# Reshaping a nanobody against a sigma factor

The target was a sigma-70 family RNA polymerase sigma factor from Eubacteriales.

Target sequence, possibly a single domain: MDENELIRRSKEGDTESFSQLVLIYERRIINYAFRMLRDQNDAEDAAQEAFLRAYRKLDSFNGDAAFSTWLYTILNNICLDILRKRKRSGEHAQVSINQSSADDDEYEIQIEDSSPGPYDSYRKKAAMKALEAAIEKLSDEHKAVIVMRDIHGLEYDEIAKVTGTSLGTVKSRISRARIALRKILEEDRELFT

Starting nanobody, numbered sequentially along the chain: QVQLQESGGGLVQAGGSLRLSCAASGTIVSEALNGWYRQAPGKEREFVAAINSSRRTLYADSVKGRFTISRDNAKNTVYLQMNSLKPEDTAVYYCAVFEELEGSNSIQNYWGQGTQVTVSS

Co-folded model of the target and the binder:
Amino acid sequence: MDENELIRRSKEGDTESFSQLVLIYERRIINYAFRMLRDQNDAEDAAQEAFLRAYRKLDSFNGDAAFSTWLYTILNNICLDILRKRKRSGEHAQVSINQSSADDDEYEIQIEDSSPGPYDSYRKKAAMKALEAAIEKLSDEHKAVIVMRDIHGLEYDEIAKVTGTSLGTVKSRISRARIALRKILEEDRELFT
Amino acid sequence: QVQLQESGGGLVQAGGSLRLSCAASGTIVSEALNGWYRQAPGKEREFVAAINSSRRTLYADSVKGRFTISRDNAKNTVYLQMNSLKPEDTAVYYCAVFEELEGSNSIQNYWGQGTQVTVSS
């Protein structure tokens, strides 16, 4: 089934066609929400709210952007509102976005001294865990553009539409976000060595 | 080189049952959206059933309560159990896999060759 045909039928009130769109995008939408919110229940709730809003506003979708980009716009606004609410409430026991993991002992491979194991496999897992932890240390705005660009593959102009900012702002924010990410990764490596 | 191999089609009397299988290679069905579609002669291809990576299911109204989609992750195979078959279920049934490309905003669609189901009255 062509995505454009699903959208057209959904605008005509065909709920089966919209449910197929939900099944297509559900995993990606929940993944983005989880990376932003770091709480599975909140991520699932945000994703569900995003699809409900998309359904209610589907008549306003005119195809100027890809449907996925429009859906990301709705979802991103929901996620940022949740994050702003968390900051205003003074929640000191944060969702584990800023948990220290930079110099964890579980990255030391002391058990393998007695055996020639696949050290490359362990190093790849440790590097990926360190990367994910570093992304979580980014500001909300930097995290959003890194996840959209480098994880989910949105182009710069799509990110500009999602964030409601200029292309120039997106380019500079991504550049600064990548610099911040590299700095966090370098600091973790220095503490580890 | 995703390959989808359907099996289990054939001729059956009304009220009978068939189980269709879709064996996949080159993709992991537990990480994709898997679907069954059908096309009767002279008609457009229509949705039958789908199951996603979270095992959520969706059925066309015409098959609800009669058909069940399922997945065996160990065999990398998707099934369609068709019960209480009717002559109007006569069609070519296609397996589909909709796979997300990692690091991309793209979904790839893969289709099987189709298997004929014929329900005699």

Every structure was computed rather than measured, as was every verdict on whether binding rose, fell or held.

## 1. N52→F and G103→V

The first mutant paired N52→F in CDR2 with G103→V in CDR3, and predicted binding was sharply reduced. The nanobody's N52 had rested against target L23 and hydrogen-bonded to target E26, while G103 only grazed the surface. The mutant could not be placed reliably. Phenylalanine cannot make that hydrogen bond, but either substitution may have been responsible.

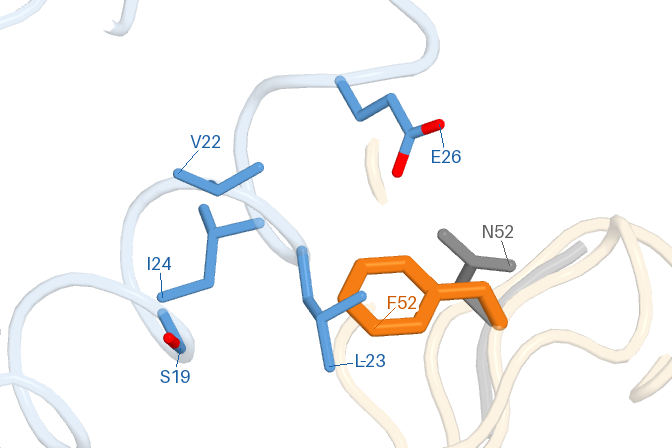
N52→F overlaid on the earlier pose, with the old side chain gray, the new one orange and target residues, including L23 and E26, blue. Only one of the repeated predictions is pictured each time, with dashes for its possible hydrogen bonds; the description keeps to bonds found in a majority of the models.

## 2. L33→E and N52→Y

With L33→E in CDR1 and N52→Y, computed binding went down steeply. L33 had lain against the target's L23 and I24, and no dependable arrangement emerged for the mutant. A charge beside those hydrophobic residues could have been costly, as could a bulky ring at 52.

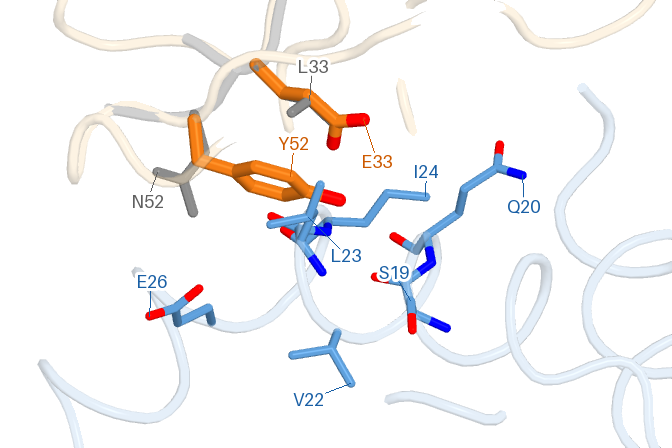
L33→E and N52→Y on the earlier pose, near target L23, I24 and E26.

## 3. L58→F and I107→E

Next came L58→F in CDR2 and I107→E in CDR3, a pair that badly underperformed in silico. L58 had covered target S19, Q20 and L23, and I107 had brushed target I24 and R28. The mutant's placement was uncertain, so crowding at 58 and an unwelcome charge at 107 remained guesses.

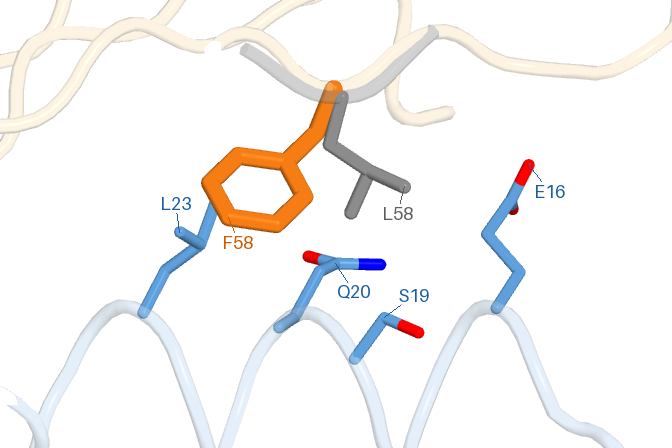
L58→F on the earlier pose, beside target S19, Q20 and L23.

## 4. F98→Y and I107→V

Two CDR3 substitutions, F98→Y and I107→V, improved predicted binding. F98 had lacked a stable partner, whereas tyrosine hydrogen-bonded to the backbone of target M1 and leaned on M1 and I24. Valine settled against target I24 and Y25. Elsewhere, the nanobody's W111 reached M1, although its N105 lost a hydrogen bond to target R28.

The added hydroxyl plausibly anchored the target's N-terminus, but neither substitution was tested alone. Both were carried forward in the best design so far.

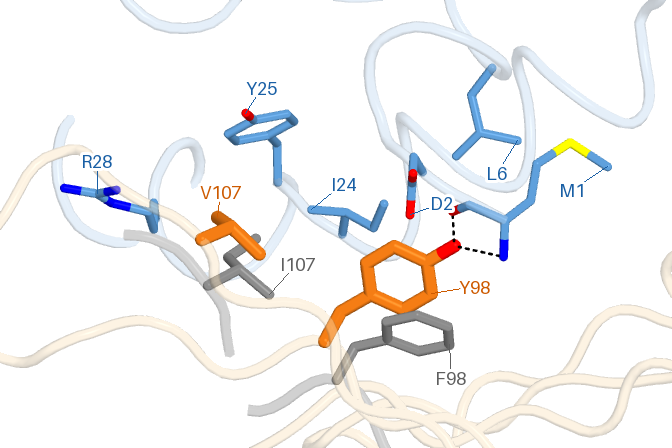
F98→Y and I107→V with target M1, I24 and Y25.

## 5. S104→W

After S104→W alone, in CDR3, the modelled interaction got much weaker. Serine had made a backbone hydrogen bond to target R28. Tryptophan spread across target Y25, R28, I29, S68, Y72 and L154, but its neighbours paid: N105 let go of target T69 and L154, and V107 of target Y25. The large ring apparently made its contacts by displacing the rest of the loop.

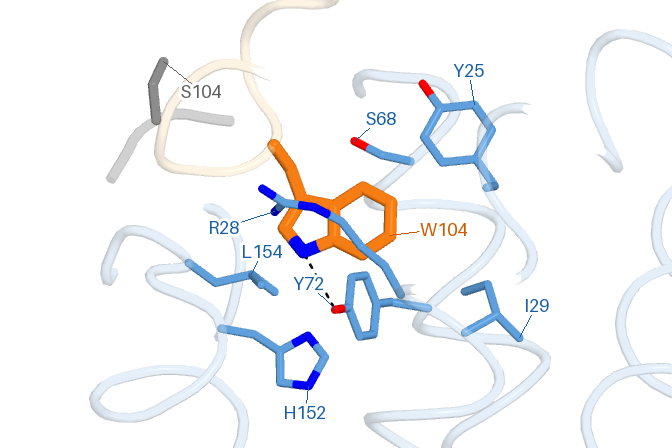
S104→W near target R28, Y72 and L154, with the old binder overlaid on the new pose.

## 6. R56→H and S104→D

Combining R56→H in CDR2 with S104→D greatly reduced predicted binding. R56 had formed a salt bridge with target E26, which the shorter, mostly neutral histidine would struggle to replace. Aspartate may also have disturbed the backbone bond from 104 to target R28. Without a trustworthy model of the complex, both ideas stayed tentative.

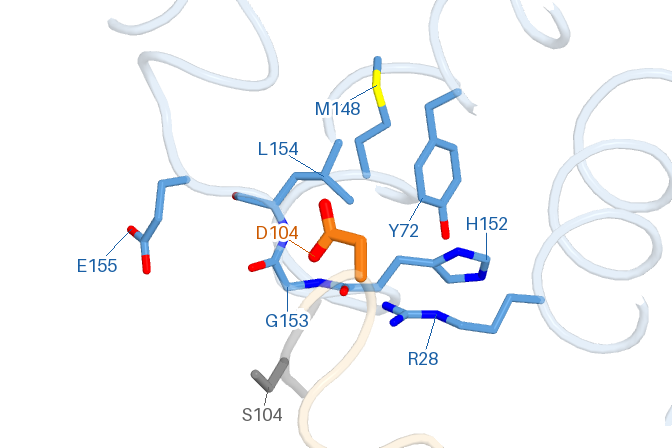
S104→D on the earlier pose, near target R28, H152 and E155.

## 7. A50→I and N109→K

This mutant carried A50→I in CDR2 and N109→K in CDR3, and its computed binding fell a long way. Both positions gained contact, isoleucine with target Q20 and L23, and lysine with target M1 and D2. However, the nanobody's L58, Y98 and V107 lost their packing against L23, M1 and Y25 respectively, and its D61 approached the similarly charged target E16. The local gains seemed to strain the wider fit.

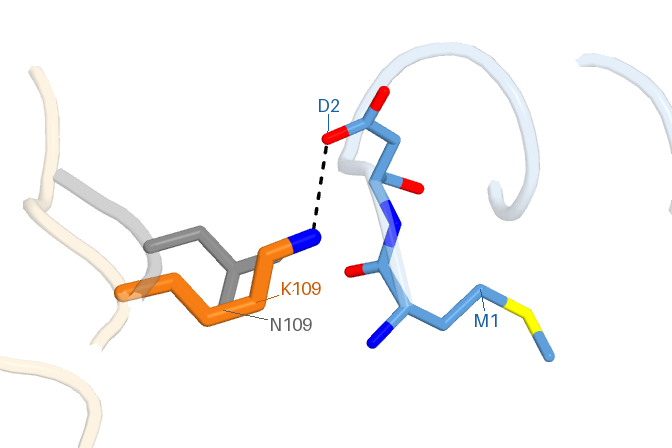
N109→K with target M1 and D2.

## 8. E31→V and N105→V

E31→V in CDR1 and N105→V in CDR3 left the modelled interaction far weaker. E31 had hardly met the target, but N105 had hydrogen-bonded to target S68, T69 and E158 and rested on L154. Valine perhaps surrendered those bonds without the reach to replace them, though no credible placement emerged to check this.

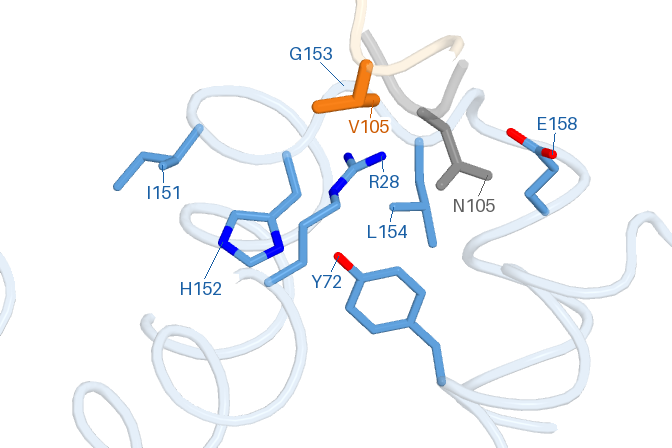
N105→V on the earlier pose, near target Y72, L154 and E158.

## 9. N105→Y and V107→R

With N105→Y and V107→R, the nanobody heavily underperformed the best design so far in silico. Its position on the target was unresolved. Tyrosine replaced a hydrogen-bonding asparagine, and arginine put a long, charged chain where valine had fitted against target I24 and Y25. That mismatch could have sufficed, so the result said little about a ring at 105.

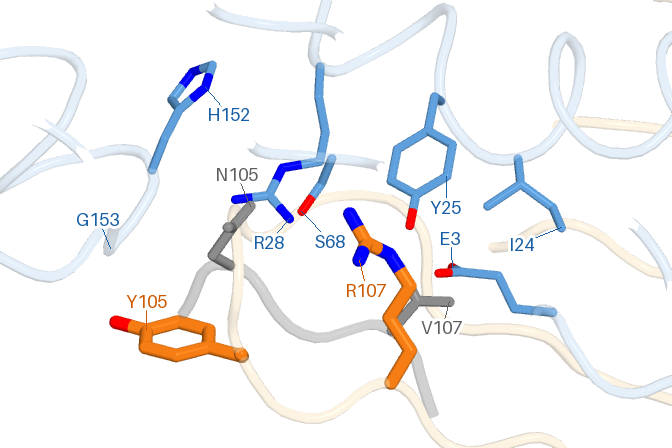
N105→Y and V107→R on the earlier pose, near target I24, Y25, R28 and S68.

## 10. L33→W and S104→T

Predicted binding was reduced by L33→W together with S104→T. Tryptophan found only leucine's old partners, target L23 and I24, while threonine lost the backbone bond to target R28. The nanobody's L58 also slipped off L23, and Y98 stopped packing against target M1. Extra bulk at either site may have nudged the surfaces apart.

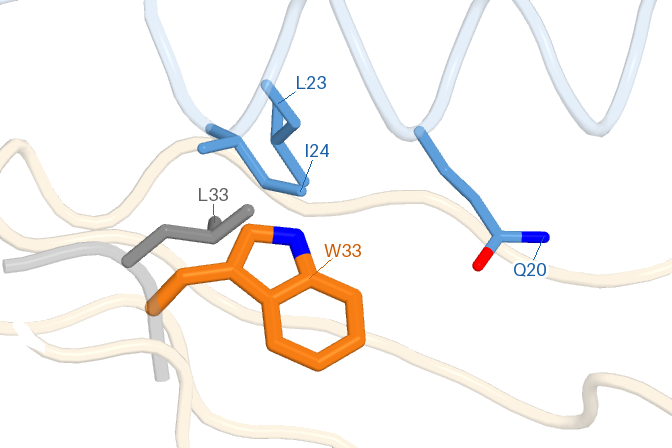
L33→W with target Q20, L23 and I24.

## 11. N105→F and S106→G

The adjacent CDR3 substitutions N105→F and S106→G made computed binding go up. Phenylalanine traded asparagine's hydrogen bonds for packing against target Y32, Y72, L154 and V162, plus a backbone bond to R28. Position 106, previously without a lasting contact, bonded through its backbone to target R28 and S68. Nearby, G103 and S104 engaged target E155 and E158.

The ring probably suited this hydrophobic patch, and glycine may have let the loop bend into place. Their contributions could not be separated, and both were kept.

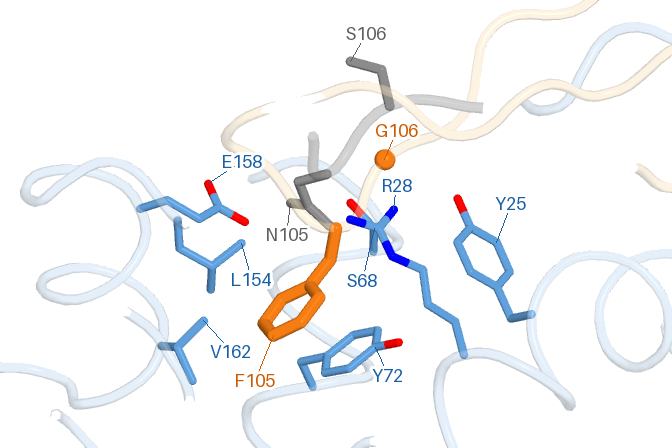
N105→F and S106→G with target R28, S68, Y72, L154 and V162.

## 12. L33→A

The single substitution L33→A outperformed the best design so far in silico. Alanine kept contact with target I24 and gave up L23, whose backbone then received a hydrogen bond from the nanobody's N52. F105 additionally reached target H152. Trimming the side chain seemingly let other residues settle closer, and A33 was carried forward.

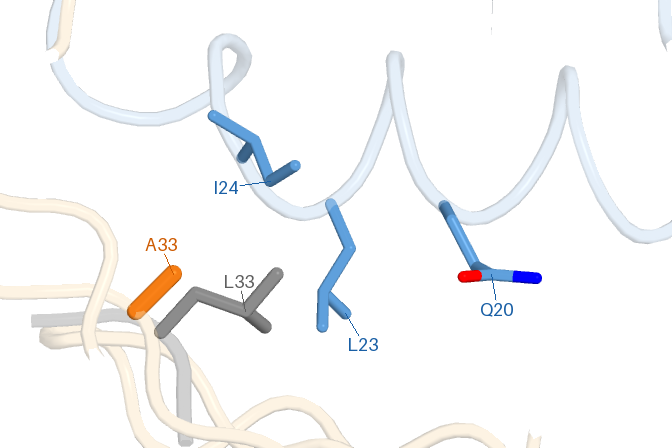
L33→A with target Q20, L23 and I24.

## 13. L58→K and L101→N

When L58→K was combined with L101→N in CDR3, predicted binding dropped sharply. L58 had sat against target S19 and Q20, and L101 had made a backbone hydrogen bond to target R28. Two hydrophobic side chains became polar, but the modelled complex was too uncertain to show which mattered.

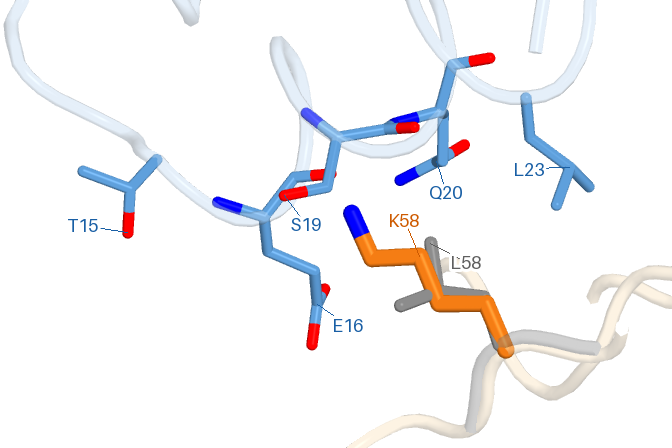
L58→K on the earlier pose, beside target E16, S19 and Q20.

## 14. L58→T and Y98→M

L58→T and Y98→M gave a much weaker modelled interaction. Threonine touched target L23 instead of S19 and Q20. Methionine retained target I24 but lost M1, whose backbone bonded to the nanobody's N109 instead. Contacts from Y37, R45 and S53 to target Q20, R9 and R27 also disappeared, suggesting a disturbance well beyond the two sites.

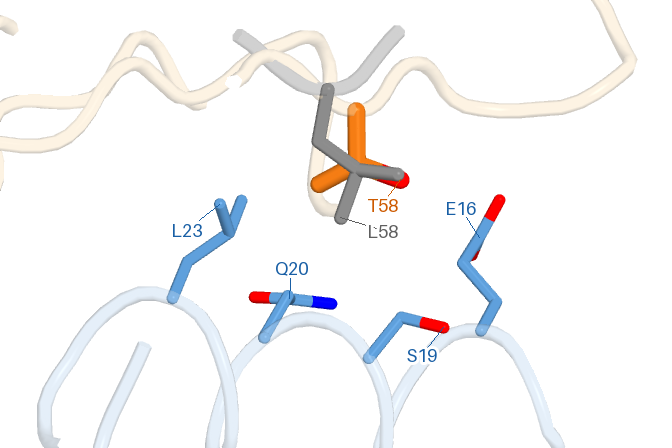
L58→T with target S19, Q20 and L23.

## 15. N109→T

With N109→T, predicted binding was essentially unchanged. Asparagine had touched and hydrogen-bonded to target D2, whereas threonine merely skimmed target M1, D2 and E3. That bond apparently contributed little, and the best design so far kept N109.

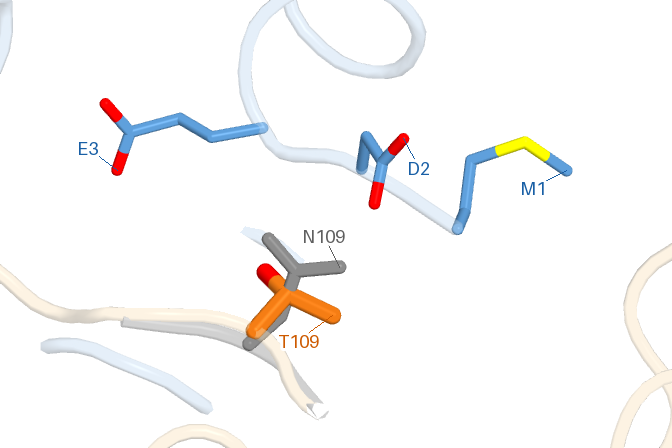
N109→T with target M1, D2 and E3.

## 16. L101→G and G106→L

Following L101→G and G106→L, computed binding went down substantially. The backbone bonds from 101 to target R28 and from 106 to target S68 both vanished, and the new leucine scarcely met the surface. F105 lost target Y32 while gaining S68, and S104 left target E158. Relocating the glycine probably changed the loop's preferred shape.

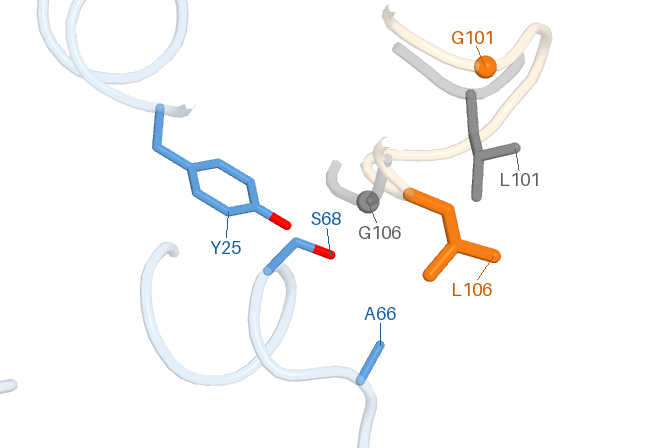
L101→G and G106→L with target Y25, A66 and S68.

## What the predictions favored

The best design overall was mutant 12, combining L33→A, F98→Y, N105→F, S106→G and I107→V. Its predicted binding was greatly improved over the start, and its interface was modelled with confidence.

Final sequence: QVQLQESGGGLVQAGGSLRLSCAASGTIVSEAANGWYRQAPGKEREFVAAINSSRRTLYADSVKGRFTISRDNAKNTVYLQMNSLKPEDTAVYYCAVYEELEGSFGVQNYWGQGTQVTVSS

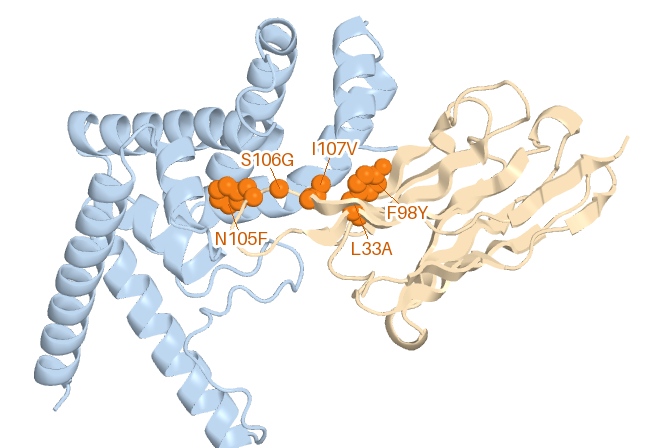
The final complex, with the target pale blue, the binder pale orange and side chains that differ from the start as orange spheres.

In CDR3, the predictions favored tyrosine at 98 against the target's N-terminus, compact valine at 107 against target I24 and Y25, and phenylalanine at 105 among target Y32, Y72, H152, L154 and V162. Small residues flanked that ring, S104 and G106, with backbone bonds to target R28 and S68. These gains came in pairs, so individual credit remained uncertain.

Along the target helix bearing Q20 to E26, the models preferred a small alanine at 33. They retained N52 for hydrogen bonding, R56 for its salt bridge and L58 for packing, although those three were only ever replaced alongside other substitutions. Framework Y37 and F47 met target Q20, and the nanobody's E100 paired with target R27 and R28, but these positions went untested.

The predictions disfavored tryptophan at 104, as well as combinations that put rings at 52, bulk at 33 or 106, or charges at 33, 58 or 107. Above all, they favored side chains that fitted without dislodging their neighbours.